# Minibinder substitutions against cyclo(L-leucyl-L-leucyl) synthase

Target, cyclo(L-leucyl-L-leucyl) synthase from Bacillus subtilis: MTGMVTERRSVHFIAEALTENCREIFERRRHVLVGISPFNSRFSEDYIYRLIGWAKAQFKSVSVLLAGHEAANLLEALGTPRGKAERKVRKEVSRNRRFAERALVAHGGDPKAIHTFSDFIDNKAYQLLRQEVEHAFFEQPHFRHACLDMSREAIIGRARGVSLMMEEVSEDMLNLAVEYVIAELPFFIGAPDILEVEETLLAYHRPWKLGEKISNHEFSICMRPNQGYLIVQEMAQMLSEKRITSEG

Starting design, a 71-residue minibinder: HNFSPQIRETIKVLRLINEQIGPQSPEIRRTWQQIDASDDPAELYRLFPQFEAAVDRFMAEADAEERRASQ

The site brings together the two ends of the target chain. Near the N terminus, a loop carrying R8, R9, V11 and H12 leads into a strand running from F13 to E16. Near the C terminus, a helix presents the nonpolar M235, A236, M238 and L239 beside the positively charged K242, and is followed by the chain's tail.

All structures and changes in binding described here come from computation, not measurement. Each variant is made from the baseline, meaning the best design so far, and is compared with it. Substitutions are always in the binder, which begins with no reliable placement on the target.

## Binder helices 1 and 3 and the target's C-terminal end

The first variant has L to I at position 16 and I to V at position 17, both in helix 1, with D to T at position 63 in helix 3. Predicted binding under these substitutions is impaired. Neither this variant nor the start docks in a dependable way, so contacts cannot explain the difference. The starting design remains the baseline.

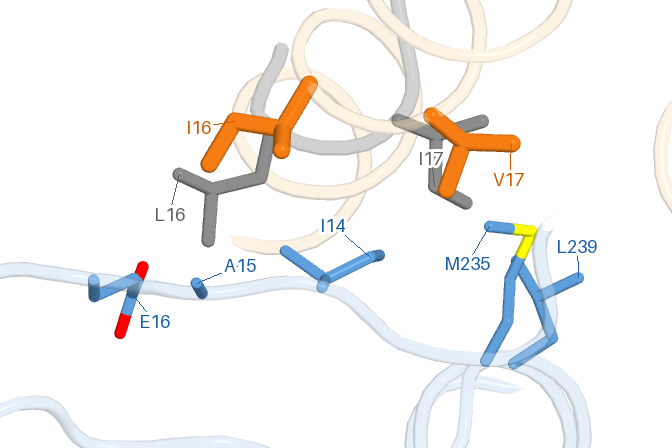
L to I at position 16 and I to V at position 17 near target I14, A15, E16, M235 and L239, with old side chains gray, new ones orange and target residues blue. Each close-up shows one of several predicted models, with close polar atoms joined by dashes; only those that persist from model to model count as bonds in the text.

The variant with Q to E at position 6, Y to L at position 45 and V to A at position 55 wins on predicted affinity by a large margin. The binder now has a defined placement. In helix 3, L45 rests against target I244 and A55 grazes target L239, while E6 in helix 1 just reaches target I244. Smaller side chains may let helix 3 approach more closely, though no single substitution can take the credit. All three carry forward.

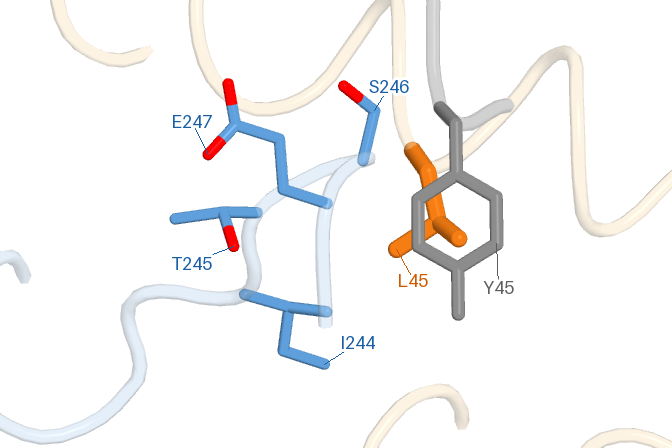
Y to L at position 45, with target I244, T245, S246 and E247.

The model suggests that L to F at position 14 with D to Y at position 56 leaves affinity higher than before. Binder L14 only brushes target L239, and D56 has no lasting contact. Both new rings pack against that leucine, one from each helix. Covering its hydrophobic side chain is a plausible source of the gain, and the pair joins the baseline.

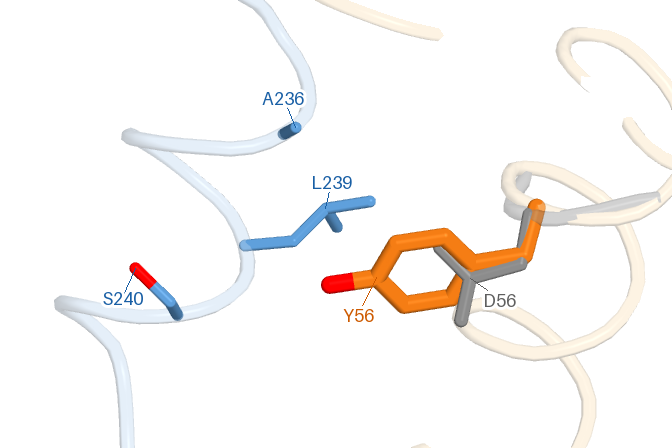
D to Y at position 56, with target A236, L239 and S240.

## Binder helix 3, from target V11 to L239

Given F to L at position 58, computed binding rises slightly. Binder F58 skims target R8 and M235, whereas L58 settles against target V11, suggesting a closer fit between the two aliphatic side chains. Elsewhere, binder L16 gains packing with target I14, and binder K12 loses its salt bridge to target E16. L58 is kept.

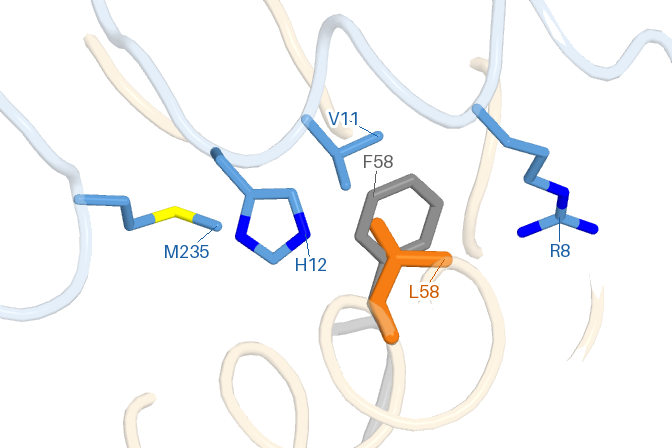
F to L at position 58, with target R8, V11, H12 and M235.

With E to W at position 52 and D to S at position 63, binding is expected to decrease relative to the baseline. W52 lies against target L239, where E52 makes only light contact with target L239, K242 and R243. However, the shorter S63 lacks the hydrogen bond that D63 makes to target H12, and binder Q20, I21 and A55 all lose packing. These losses may outweigh what the tryptophan adds. Neither substitution is kept.

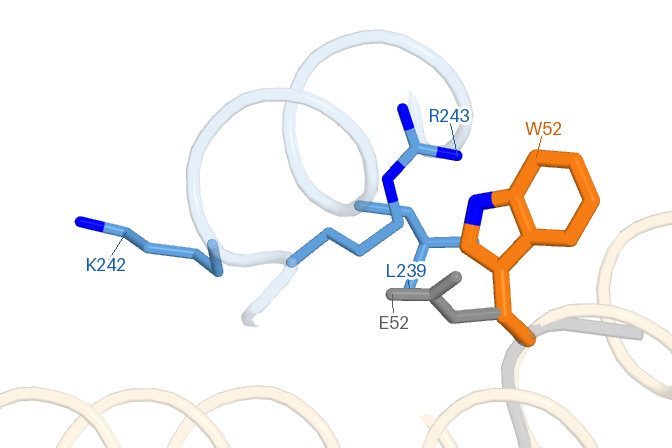
E to W at position 52, with target L239, K242 and R243.

## The flanks of the site: target K242 and the N-terminal loop

Under I to L at position 7, I to L at position 21 and Q to T at position 24, predicted binding is essentially preserved. Position 7 grazes target I244 with either residue. L21 retains the packing against target V11 and I14 and adds M235, while T24 gives up faint contacts with the target loop. Binder E9 also loses its salt bridge to target K242. The changes appear to balance, and the baseline stands.

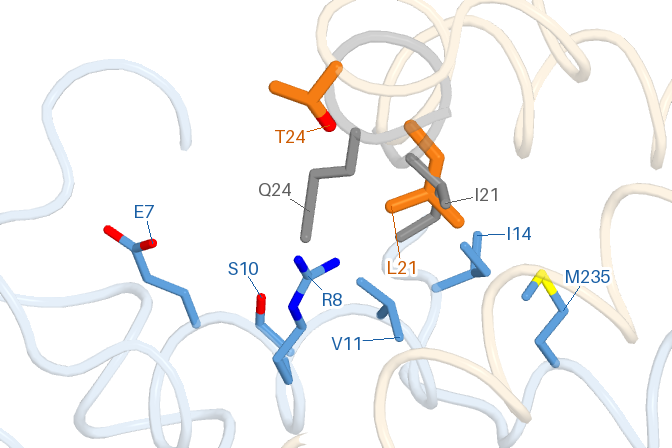
I to L at position 21 and Q to T at position 24, with target R8, S10, V11, I14 and M235.

The variant with T to D at position 10, L to N at position 45 and L to F at position 58 roughly ties with the baseline on modelled affinity. D10 turns a marginal contact with target K242 into a salt bridge. N45 loses a weak contact with target I244, and F58 meets target H12 in place of V11 as the binder shifts. A useful charge pair could be offset by undoing the leucine at 58, but this variant cannot separate the effects. It is not adopted.

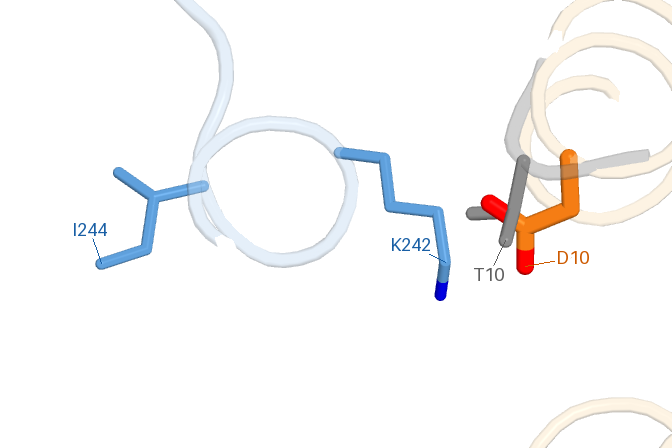
T to D at position 10, with target K242 and I244.

The model suggests that E to F at position 6, I to F at position 7 and T to E at position 10 leave affinity slightly lower than before. Neither ring finds a stable partner, whereas the residues they replace lightly touch target I244. E10 brushes target E241 and R243 without pairing with K242, and binder E9 moves its salt bridge from target K242 to R243. Added bulk here seems to cover no useful surface, and the baseline is unchanged.

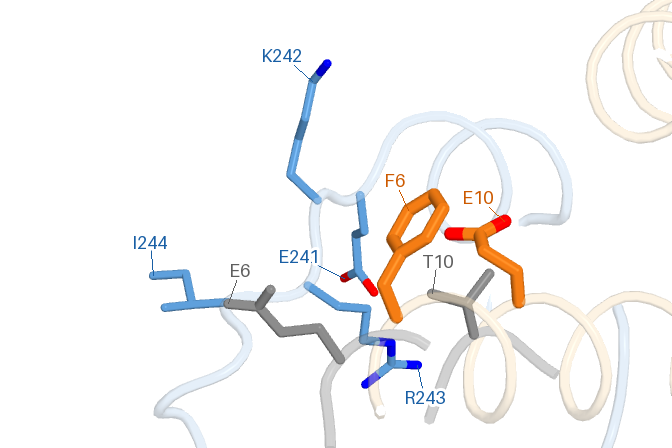
T to E at position 10 and E to F at position 6, with target E241, K242, R243 and I244.

Given Q to N at position 24, L to Y at position 58 and E to V at position 65, predicted binding stays about level. N24 and V65 shed only weak contacts with the target loop. Y58 exchanges packing against target V11 for glancing contact with H12 and M235. New interactions elsewhere, including a salt bridge from binder K12 to target E16, may compensate. The variant is set aside.

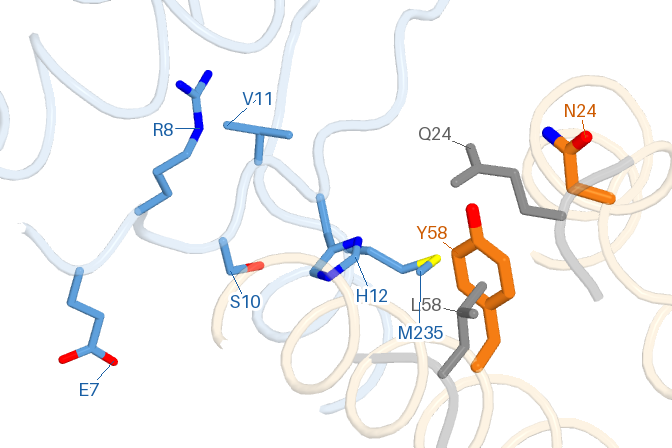
Q to N at position 24 and L to Y at position 58, with target R8, S10, V11, H12 and M235.

With E to D at position 66, binding is expected to stay about level with the baseline. E66 has no persistent partner, while D66 forms a salt bridge to target R9, and binder E61 gains another to target R8. Charge pairs at the edge of an interface often add little because water competes for them, which may apply here. The baseline keeps E66.

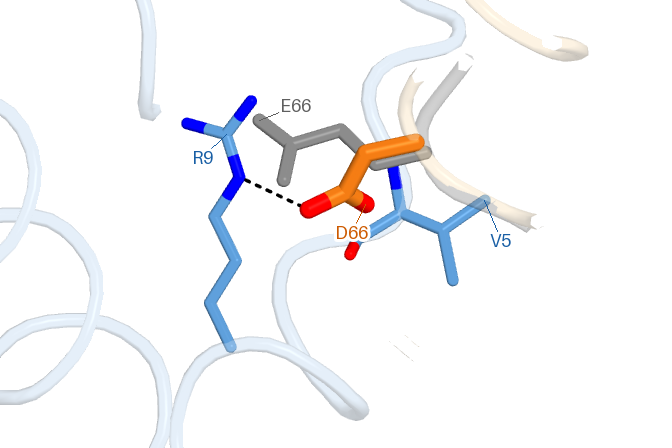
E to D at position 66, with target V5 and R9.

## Binder position 20 and the target strand

Under V to D at position 13, Q to E at position 20 and E to T at position 52, predicted binding is severely impaired. Binder Q20 hydrogen bonds to the backbone of target A15, while E20 lacks that bond and lies against target I14. D13 gains a salt bridge to target K242 but puts a charge where valine meets the nonpolar target M238. T52 adds packing with target L239, I244 and T245, yet the binder shifts, and its A55 and M59 lose packing against the target helix. The lost hydrogen bond and the cost of burying charge are both possible causes. The variant is dropped.

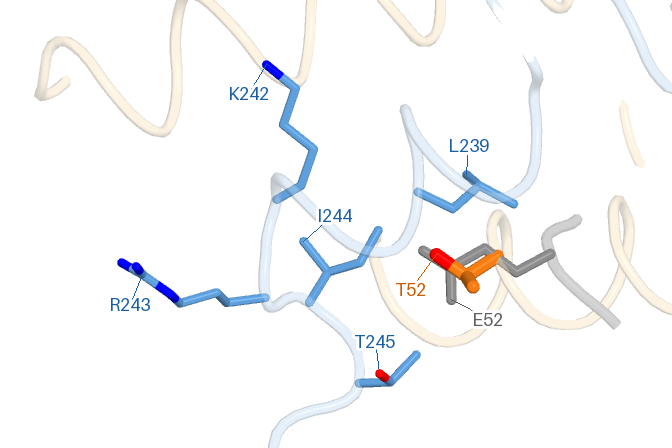
E to T at position 52, with target L239, K242, R243, I244 and T245.

The variant with Q to I at position 20, A to Y at position 55 and A to M at position 69 loses heavily on predicted affinity. It has no reliable placement, so only the old contacts offer clues. An isoleucine side chain cannot hydrogen bond to target A15, and tyrosine may be too large for the space where A55 meets target M235. A69 has no regular contact to lose. The baseline stays.

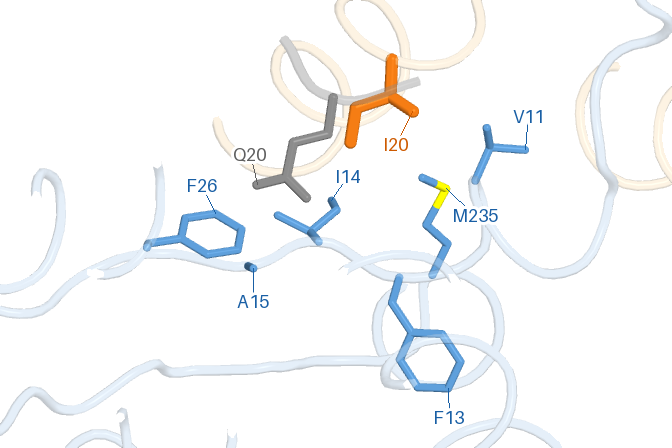
Q to I at position 20, with target V11, F13, I14, A15, F26 and M235.

The model suggests that Q to Y at position 20, Y to I at position 56 and D to L at position 63 leave affinity far lower than before. Y20 packs against target R9, I14 and A15 and makes a backbone hydrogen bond with R9, but the bond to A15 is gone. I56 loses the tyrosine's close contact with target A236 and L239, and L63 cannot supply the hydrogen bond to target H12. Disturbing all these regions at once probably explains the size of the loss. None of the substitutions carries forward.

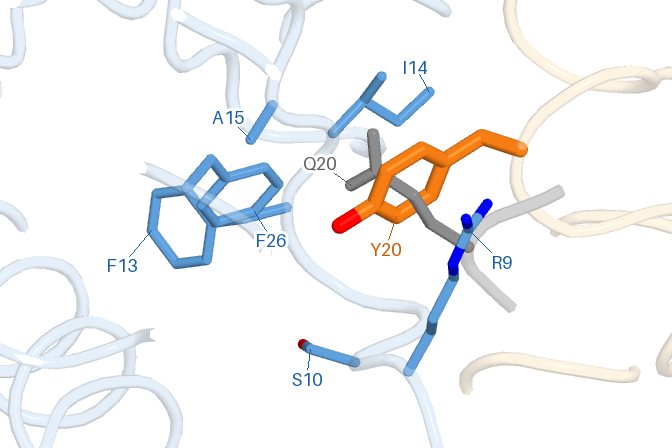
Q to Y at position 20, with target R9, S10, F13, I14, A15 and F26.

Given R to Q at position 8, T to D at position 10 and Q to N at position 20, computed binding rises. Binder position 8 has no steady partner before or after. The shorter amide of N20 keeps the hydrogen bond to the backbone of target A15 and adds packing against target I14. Binder D10 and E52 now form salt bridges with target K242, replacing the one from binder E9, while binder F14 loses its packing against target L239. Positions 10 and 20 are the likelier contributors, though neither is tested alone. All three substitutions are kept.

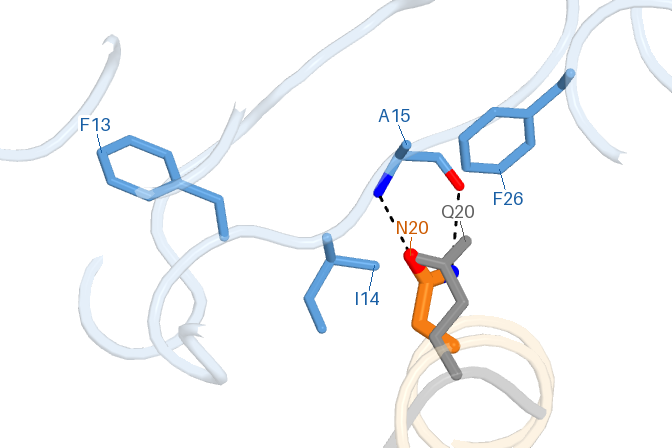
Q to N at position 20, with target F13, I14, A15 and F26.

## The whole interface

This last variant is the best design overall, with a confidently modelled interface and far better predicted binding than the start.

Final sequence: HNFSPEIQEDIKVFRLINENIGPQSPEIRRTWQQIDASDDPAELLRLFPQFEAAAYRLMAEADAEERRASQ

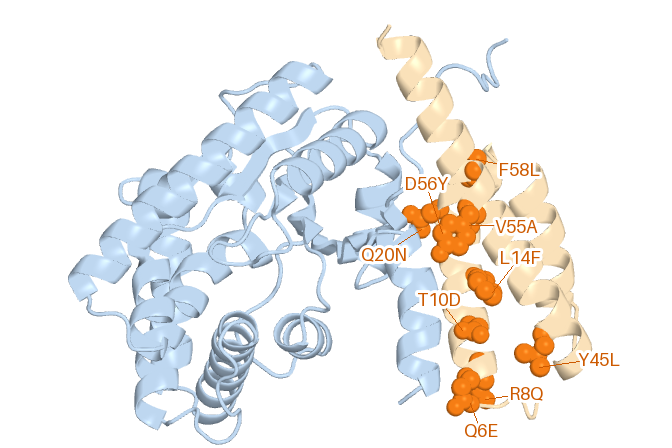
The final complex, with the target pale blue, the binder pale orange and the side chains that differ from the start as orange spheres.

The predictions favor a hydrophobic binder face, built from helices 1 and 3, that spans both ends of the target chain. Binder L16, I17, I21 and L58 together cover target V11 and I14, while binder I17, I21, A55, Y56 and M59 cover target M235, A236 and L239. Leucine has a slight edge over phenylalanine at 58. A small residue at 55 and aromatic rings at 14 and 56 are also favored, although that evidence comes from combined substitutions, and binder F14 ends up against target K242.

Around this face, the predictions favor specific polar partners: an amide at binder position 20 for the backbone of target A15, aspartate at 63 for target H12, and aspartate at 10 with glutamate at 52 for target K242. Every variant that removes the amide at 20 or the aspartate at 63 fares worse, though each carries other changes too. With the same caveat, the predictions argue against charge at 13 and bulky rings at 6, 7, 52 or 55. Extra salt bridges to target R8 and R9 bring no clear predicted gain.